# Substitutions in a nanobody against a DUF2513 protein

The target is a DUF2513 domain-containing protein from Pseudomonadota.

Target sequence: MRRDPDLEREILLAIESYDGEAAPGYANLGDLGAARIQVNYQVRLLDEAGLIFAVDAETMGDRFAMLPIRLTMAGHEYLDTIRDEEVWRRTKEGARAVGSFSLATLGALARGLVREKIRKHTGVEVDL

Starting nanobody, numbered sequentially along the chain: EVQLVESGGGLVQAGGSLRLSCVASGIDNDLSFMAWYRQPPGNERDWVATIFEDETFYADSVKGRFTVSRDNAKNTLYLQMNSLEPEDTATYYCWDLFEDIWGQGTLVTVSS

Predicted structure:
Amino acid sequence: MRRDPDLEREILLAIESYDGEAAPGYANLGDLGAARIQVNYQVRLLDEAGLIFAVDAETMGDRFAMLPIRLTMAGHEYLDTIRDEEVWRRTKEGARAVGSFSLATLGALARGLVREKIRKHTGVEVDL
Amino acid sequence: EVQLVESGGGLVQAGGSLRLSCVASGIDNDLSFMAWYRQPPGNERDWVATIFEDETFYADSVKGRFTVSRDNAKNTLYLQMNSLEPEDTATYYCWDLFEDIWGQGTLVTVSS
């Protein structure tokens, strides 16, 4: 089972957009266009990475299952860097050109791209 | 106008060396993320080497033979290619991540 950085981003967006009105206390991810086991696997990895808070819900019939509760602060900060579609596309191009799709690499590239966008359009140098 | 222009390609015998140059104009990002790609005849464009700030990265097929470097005073990216093999025959392109632009390419032909 492989990491899927695009699916991971969609999961973070889905958790963020869930308003939490329903009684269950966990985010409903809806249809993300991927197999359930794949979604479960990415949710588990995102929890292990500390980007979300989730609780174990694995059963014999539902491997890797987790109930995503919310984004952590680290999850919000990471999502803010990769939220923009153009930034995300370029982040993946940079990740490919350095041979790493680690969360640390993706974050560093995305922050660099956001920083350059701000500098180019405002003249203000920011430290992200 | 933002532009990248490659030069230094040519015909070389196997075992030989070439140095490619990529001159950037209209770019003010200190060339902090630049890469070399190559497109062999009839194939897709493949990644070769990257310079990101002060770090360099290489495809396994060129590691130890190719060296990427940059001269910010001249706004130029270099690719030193040593121990060239016929499989290195391709059009070589430079790419700037932050501007998302490509050069026109320079052809390298390695004869056996």

All structures and binding effects described here are computed predictions, not measurements.

## Trial 1: F98N

In the binder's CDR3, F98 rests against target G112, L113 and E116, and its backbone hydrogen-bonds to R90. Does F98N gain or lose affinity relative to the parent, here the starting design?

Prediction: It loses affinity, and no reliable binding pose emerges. Small, polar asparagine probably cannot cover the helical surface as the ring does. F98 stays.

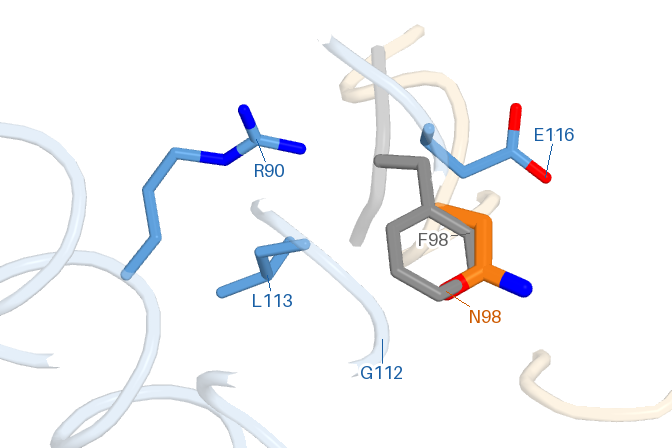
F98N beside target R90, G112, L113 and E116, with the old side chain gray, the new one orange and target residues blue. Dashes in these pictures mark polar contacts in a single prediction; the text follows the consensus of the predictions, so the two can differ.

## Trial 2: T50Y

T50 in CDR2 touches target A97 and hydrogen-bonds to its backbone. What does T50Y do to affinity?

Prediction: It reduces affinity, leaving the binder's placement uncertain. Tyrosine may be too bulky this close to the helix, with its hydroxyl too far out to replace threonine's. T50 is kept.

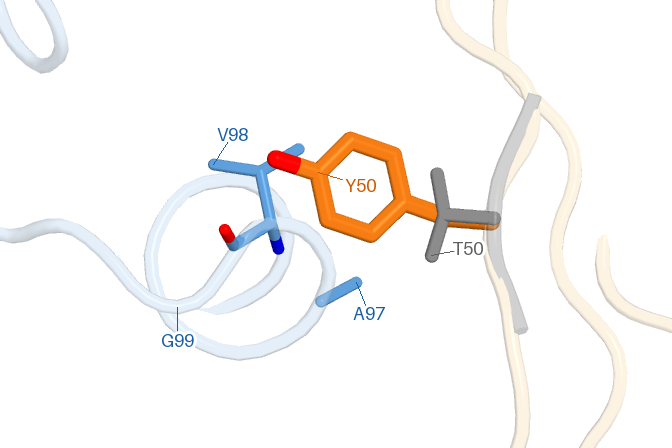
T50Y overlaid on the parent's pose, with target A97, V98 and G99.

## Trial 3: F57I

F57 in CDR2 lies against target V98. Is the F57I variant a tighter or looser binder than the parent?

Prediction: Looser, with no well-defined complex. Isoleucine is also hydrophobic, so the ring's flat shape seems to matter. F57 remains.

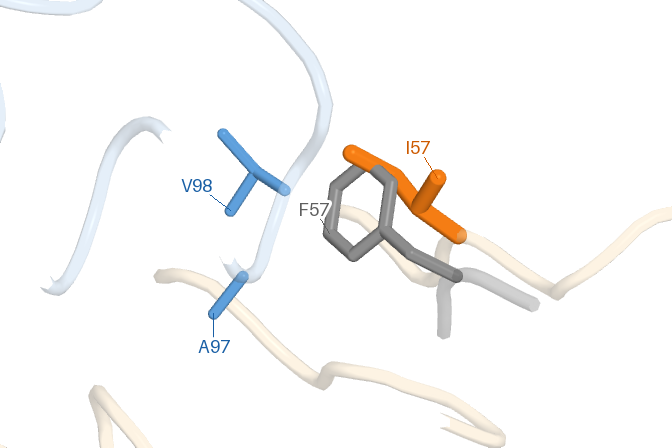
F57I near target A97 and V98.

## Trial 4: L97T

L97 in CDR3 contacts target R90 and G94. Does the L97T variant bind more tightly than the parent?

Prediction: No, binding is weaker and the pose is uncertain. Glycine leaves an opening on the target helix that threonine is probably too short to fill. The substitution is dropped.

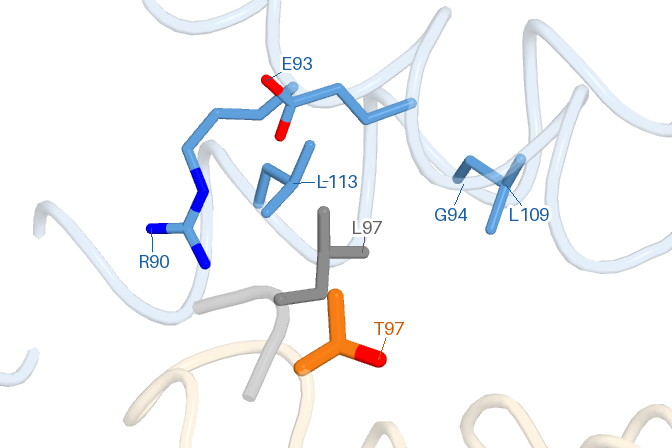
L97T with target R90, E93, G94, L109 and L113.

## Trial 5: L97Y

The same leucine, next to target R90 and G94, becomes tyrosine. Does L97Y gain or lose affinity?

Prediction: It gains affinity and becomes the parent. Y97 keeps both contacts, reaches target L113, and forms hydrogen bonds with R90 involving each residue's backbone, while binder F98 loses its bond to R90. The wider packing and new bonds likely outweigh that loss.

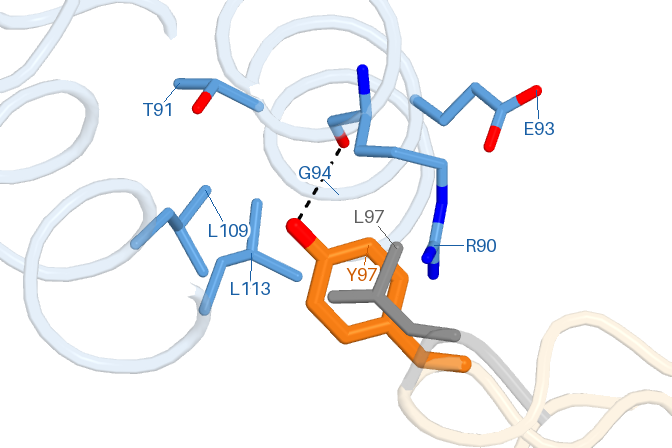
L97Y among target R90, G94, L109 and L113.

## Trial 6: F52W

In this parent, F52 of CDR2 touches target V98. Where does F52W stand against the parent in binding?

Prediction: Far ahead, and it is carried forward. W52 sits against target A108 and L109, and binder framework residue W47 picks up V98. Binder D100 also loses a like-charge approach to target E86. The larger indole plausibly covers this hydrophobic patch more fully.

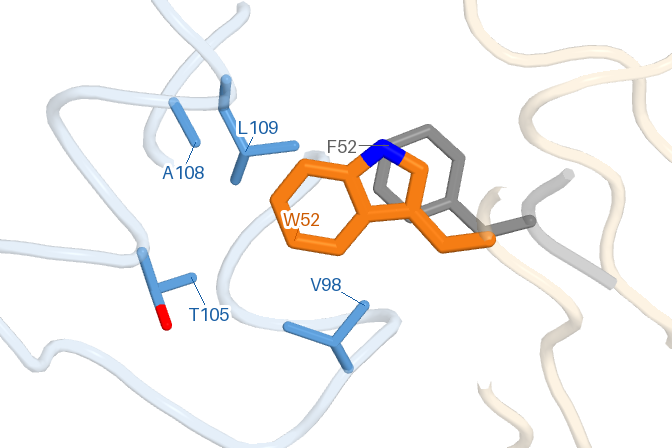
F52W with target V98, T105, A108 and L109.

## Trial 7: E53G

E53 in CDR2 makes no lasting contact with the target. Does E53G lose or gain affinity relative to the parent?

Prediction: It loses a great deal, and no dependable pose is found. Contacts do not explain this, though glycine might loosen the loop carrying W52. E53 stays.

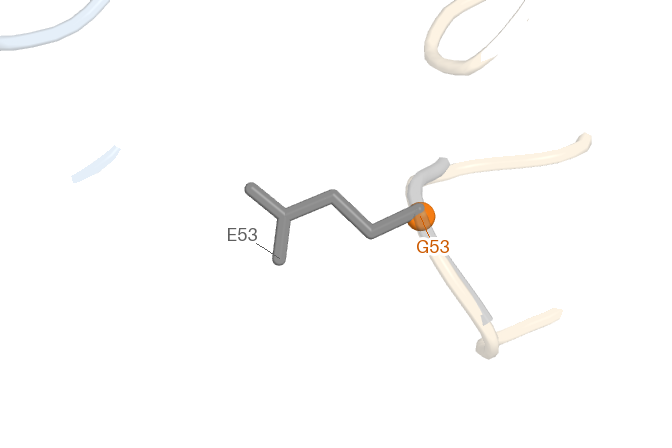
E53G overlaid on the parent's pose, with no target residue near enough to draw.

## Trial 8: Y97G

Binder Y97 hydrogen-bonds with target R90 and nestles against R90, G94, L109 and L113. What does Y97G do to affinity?

Prediction: It reduces affinity sharply, leaving the complex poorly defined. Removing the side chain probably opens a gap in the interface and makes CDR3 more flexible. Y97 is retained.

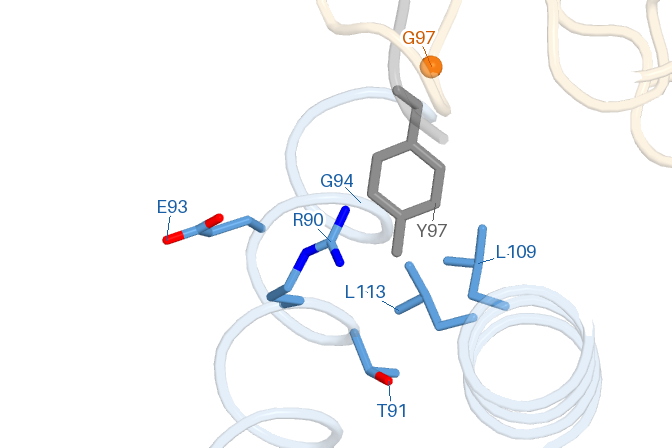
Y97G with target R90, G94, L109 and L113.

## Trial 9: D100Q

D100 in CDR3 touches target R90 and sits near the similarly charged E93. Is the D100Q variant tighter or looser than the parent?

Prediction: Much looser, so D100 stays. Q100 still touches target R90, but binder Y97 loses its backbone bond to that residue. Binder W47 leaves target V98, and D28 in CDR1 approaches the acidic target E116. These shifts may cost more than relieving the repulsion gains.

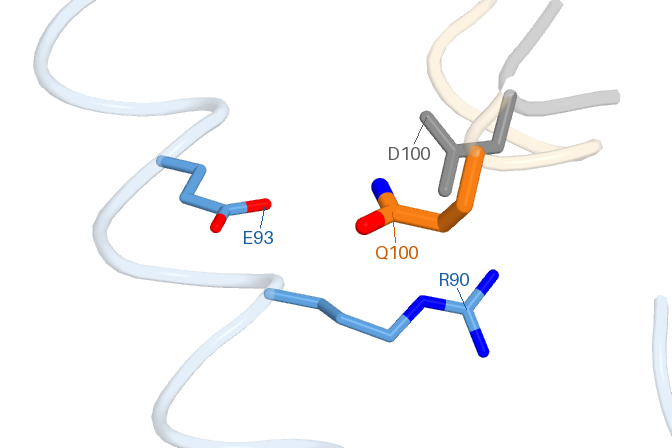
D100Q beside target R90 and E93.

## Trial 10: E99R

E99 in CDR3 forms a salt bridge with target K120. Does the E99R variant bind more tightly than the parent?

Prediction: Yes, and it becomes the new parent. R99 gives up the bridge and lies near the positively charged target R119. Binder D28 loses its salt bridge to R119, and binder W47 and F98 lose target V98 and E116, respectively. In return, W52 gains target T105 and F98 gains target L109. Repacking may outweigh the poorer charge pairing, but the contacts offer no clear explanation.

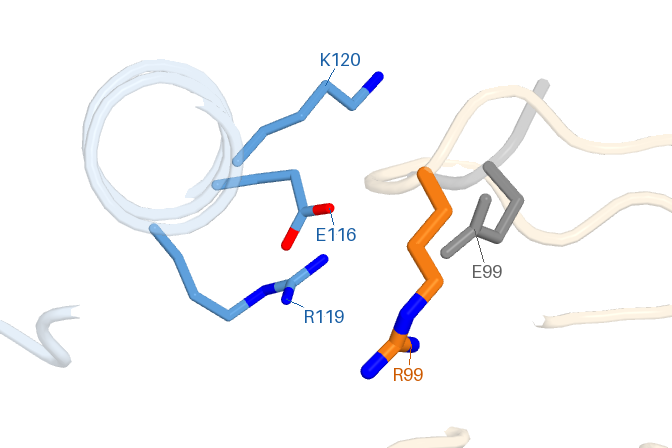
E99R near target E116, R119 and K120.

## Trial 11: Y97S

Binder Y97 still spans target R90, G94, L109 and L113, hydrogen-bonding with R90. Does Y97S gain or lose affinity?

Prediction: It loses heavily and has no convincing pose. Serine offers a hydroxyl but presumably lacks the reach and packing surface of the ring. The parent is unchanged.

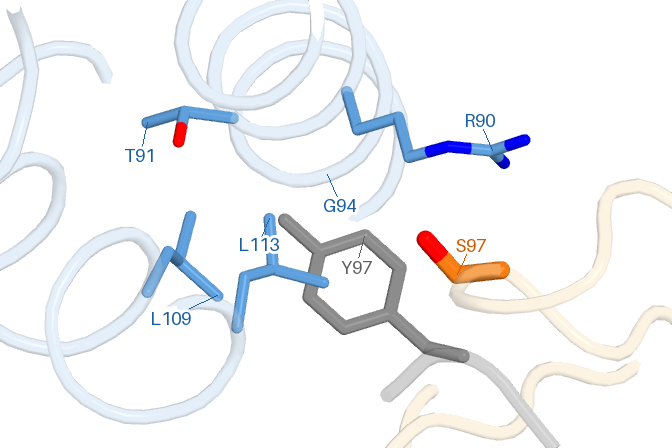
Y97S with target R90, G94, L109 and L113.

## Trial 12: W52N

Binder W52 now covers target V98, T105, A108 and L109. Where does W52N stand relative to the parent?

Prediction: Behind it in binding. N52 only grazes target V98, suggesting that a short amide is a poor match for this largely nonpolar patch. W52 is kept.

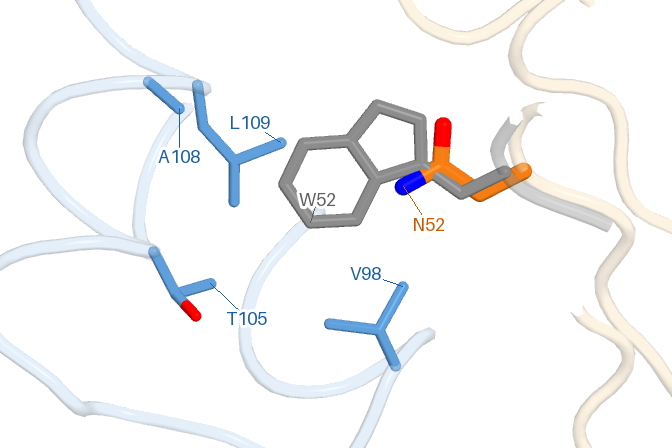
W52N beside target V98, T105, A108 and L109.

## Trial 13: W52L

Leucine replaces the same tryptophan over target V98, T105, A108 and L109. Does W52L lose or gain affinity?

Prediction: It loses affinity by a wide margin and is discarded. L52 scarcely reaches target V98, although binder R99 adds contact with target E116. Hydrophobicity alone appears insufficient without the indole's breadth.

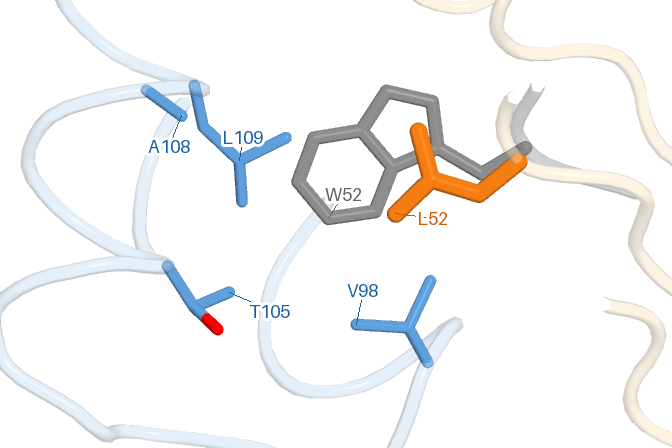
W52L with target V98, T105, A108 and L109.

## Trial 14: Y97L

Binder Y97, which bonds with target R90 and also touches G94, L109 and L113, reverts to the starting leucine. What does Y97L do to affinity?

Prediction: It greatly reduces affinity, and the binder cannot be placed reliably. Even with W52 and R99 present, the interface seems to depend on tyrosine's reach and hydrogen bonding. Y97 stays.

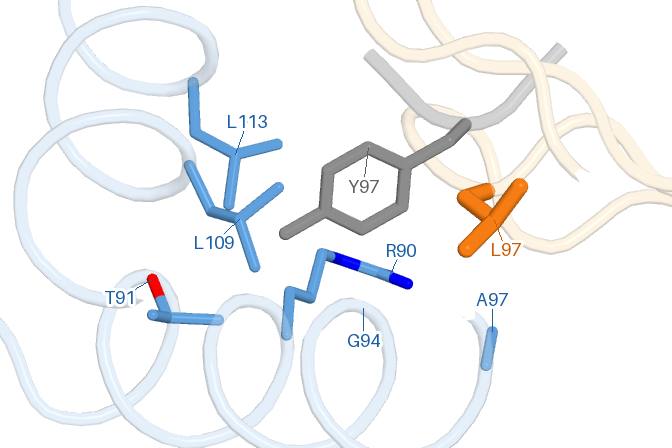
Y97L among target R90, G94, A97, L109 and L113.

## Trial 15: F57Y

Binder F57, against target V98, acquires a hydroxyl. Is the F57Y variant tighter or looser than the parent?

Prediction: Neither, as affinity is about the same. Y57 keeps the V98 contact, suggesting that the ring does the work and the hydroxyl adds little. The parent keeps F57.

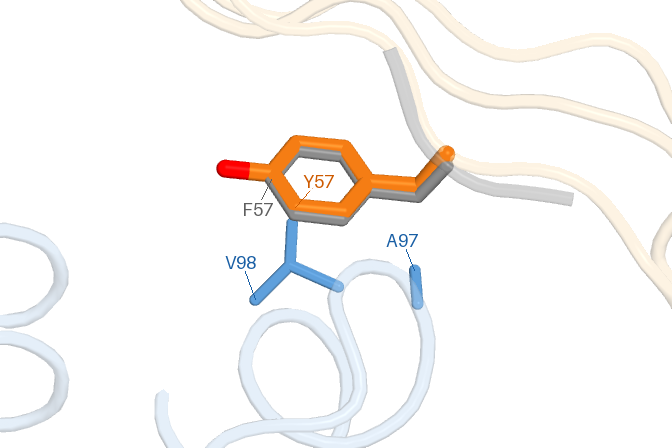
F57Y near target A97 and V98.

## Trial 16: D100Q

With R99 in the parent, binder D100 both touches target R90 and forms a salt bridge with it. Does D100Q bind more tightly in this setting?

Prediction: No, binding is weaker. Q100 touches and hydrogen-bonds to target R90, and binder R99 gains target E116, but Y97 again loses its backbone bond to R90. A neutral amide probably holds the arginine less well than a carboxylate. D100 remains.

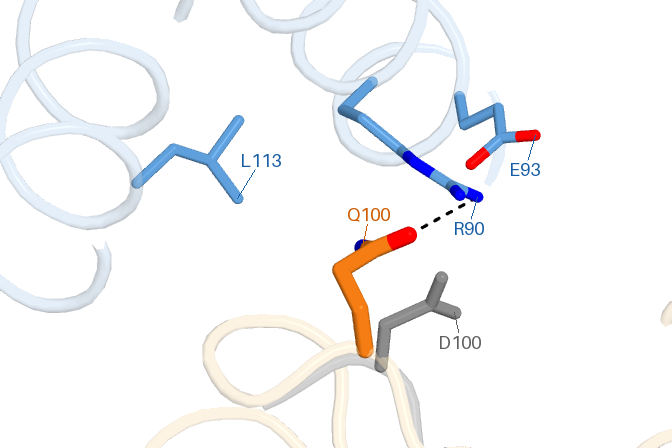
D100Q with target R90, E93 and L113.

## The resulting design: F52W, L97Y and E99R

The best design carries these three substitutions. It has a confidently modelled interface and is predicted to bind far better than the starting nanobody.

Final sequence: EVQLVESGGGLVQAGGSLRLSCVASGIDNDLSFMAWYRQPPGNERDWVATIWEDETFYADSVKGRFTVSRDNAKNTLYLQMNSLEPEDTATYYCWDYFRDIWGQGTLVTVSS

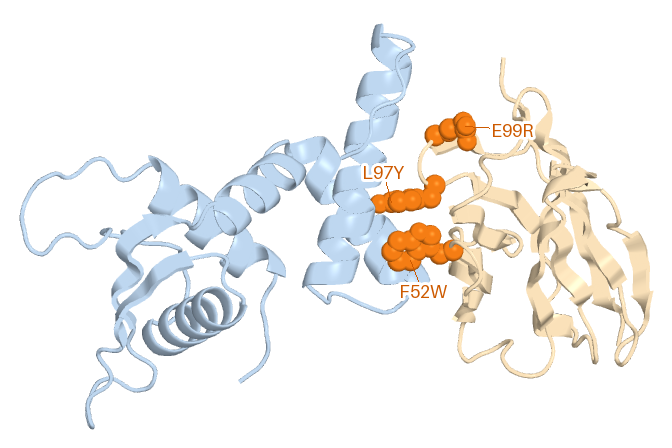
The final complex, with the target pale blue, the binder pale orange and the substituted side chains as orange spheres.

## What does this target want from a binder?

The predictions favor broad aromatic side chains against the target's helices. Tryptophan at binder position 52 covers target V98, T105, A108 and L109. Tyrosine at 97 spans target G94, L109 and L113 while hydrogen-bonding with R90. Phenylalanine suits position 98, and either phenylalanine or tyrosine suits 57. Binder F33, W47 and W95 also line the interface but are untested.

Around this core, the predictions favor compact threonine at 50 for the backbone of target A97, and acidic aspartate at 100 near target R90. Arginine outperforms glutamate at 99, so a modelled salt bridge is not always worth preserving.

They disfavor smaller, nonaromatic residues at binder positions 52, 57, 97 and 98, bulky tyrosine at 50, glutamine at 100, and glycine at 53, even though that position has no steady contact with the target.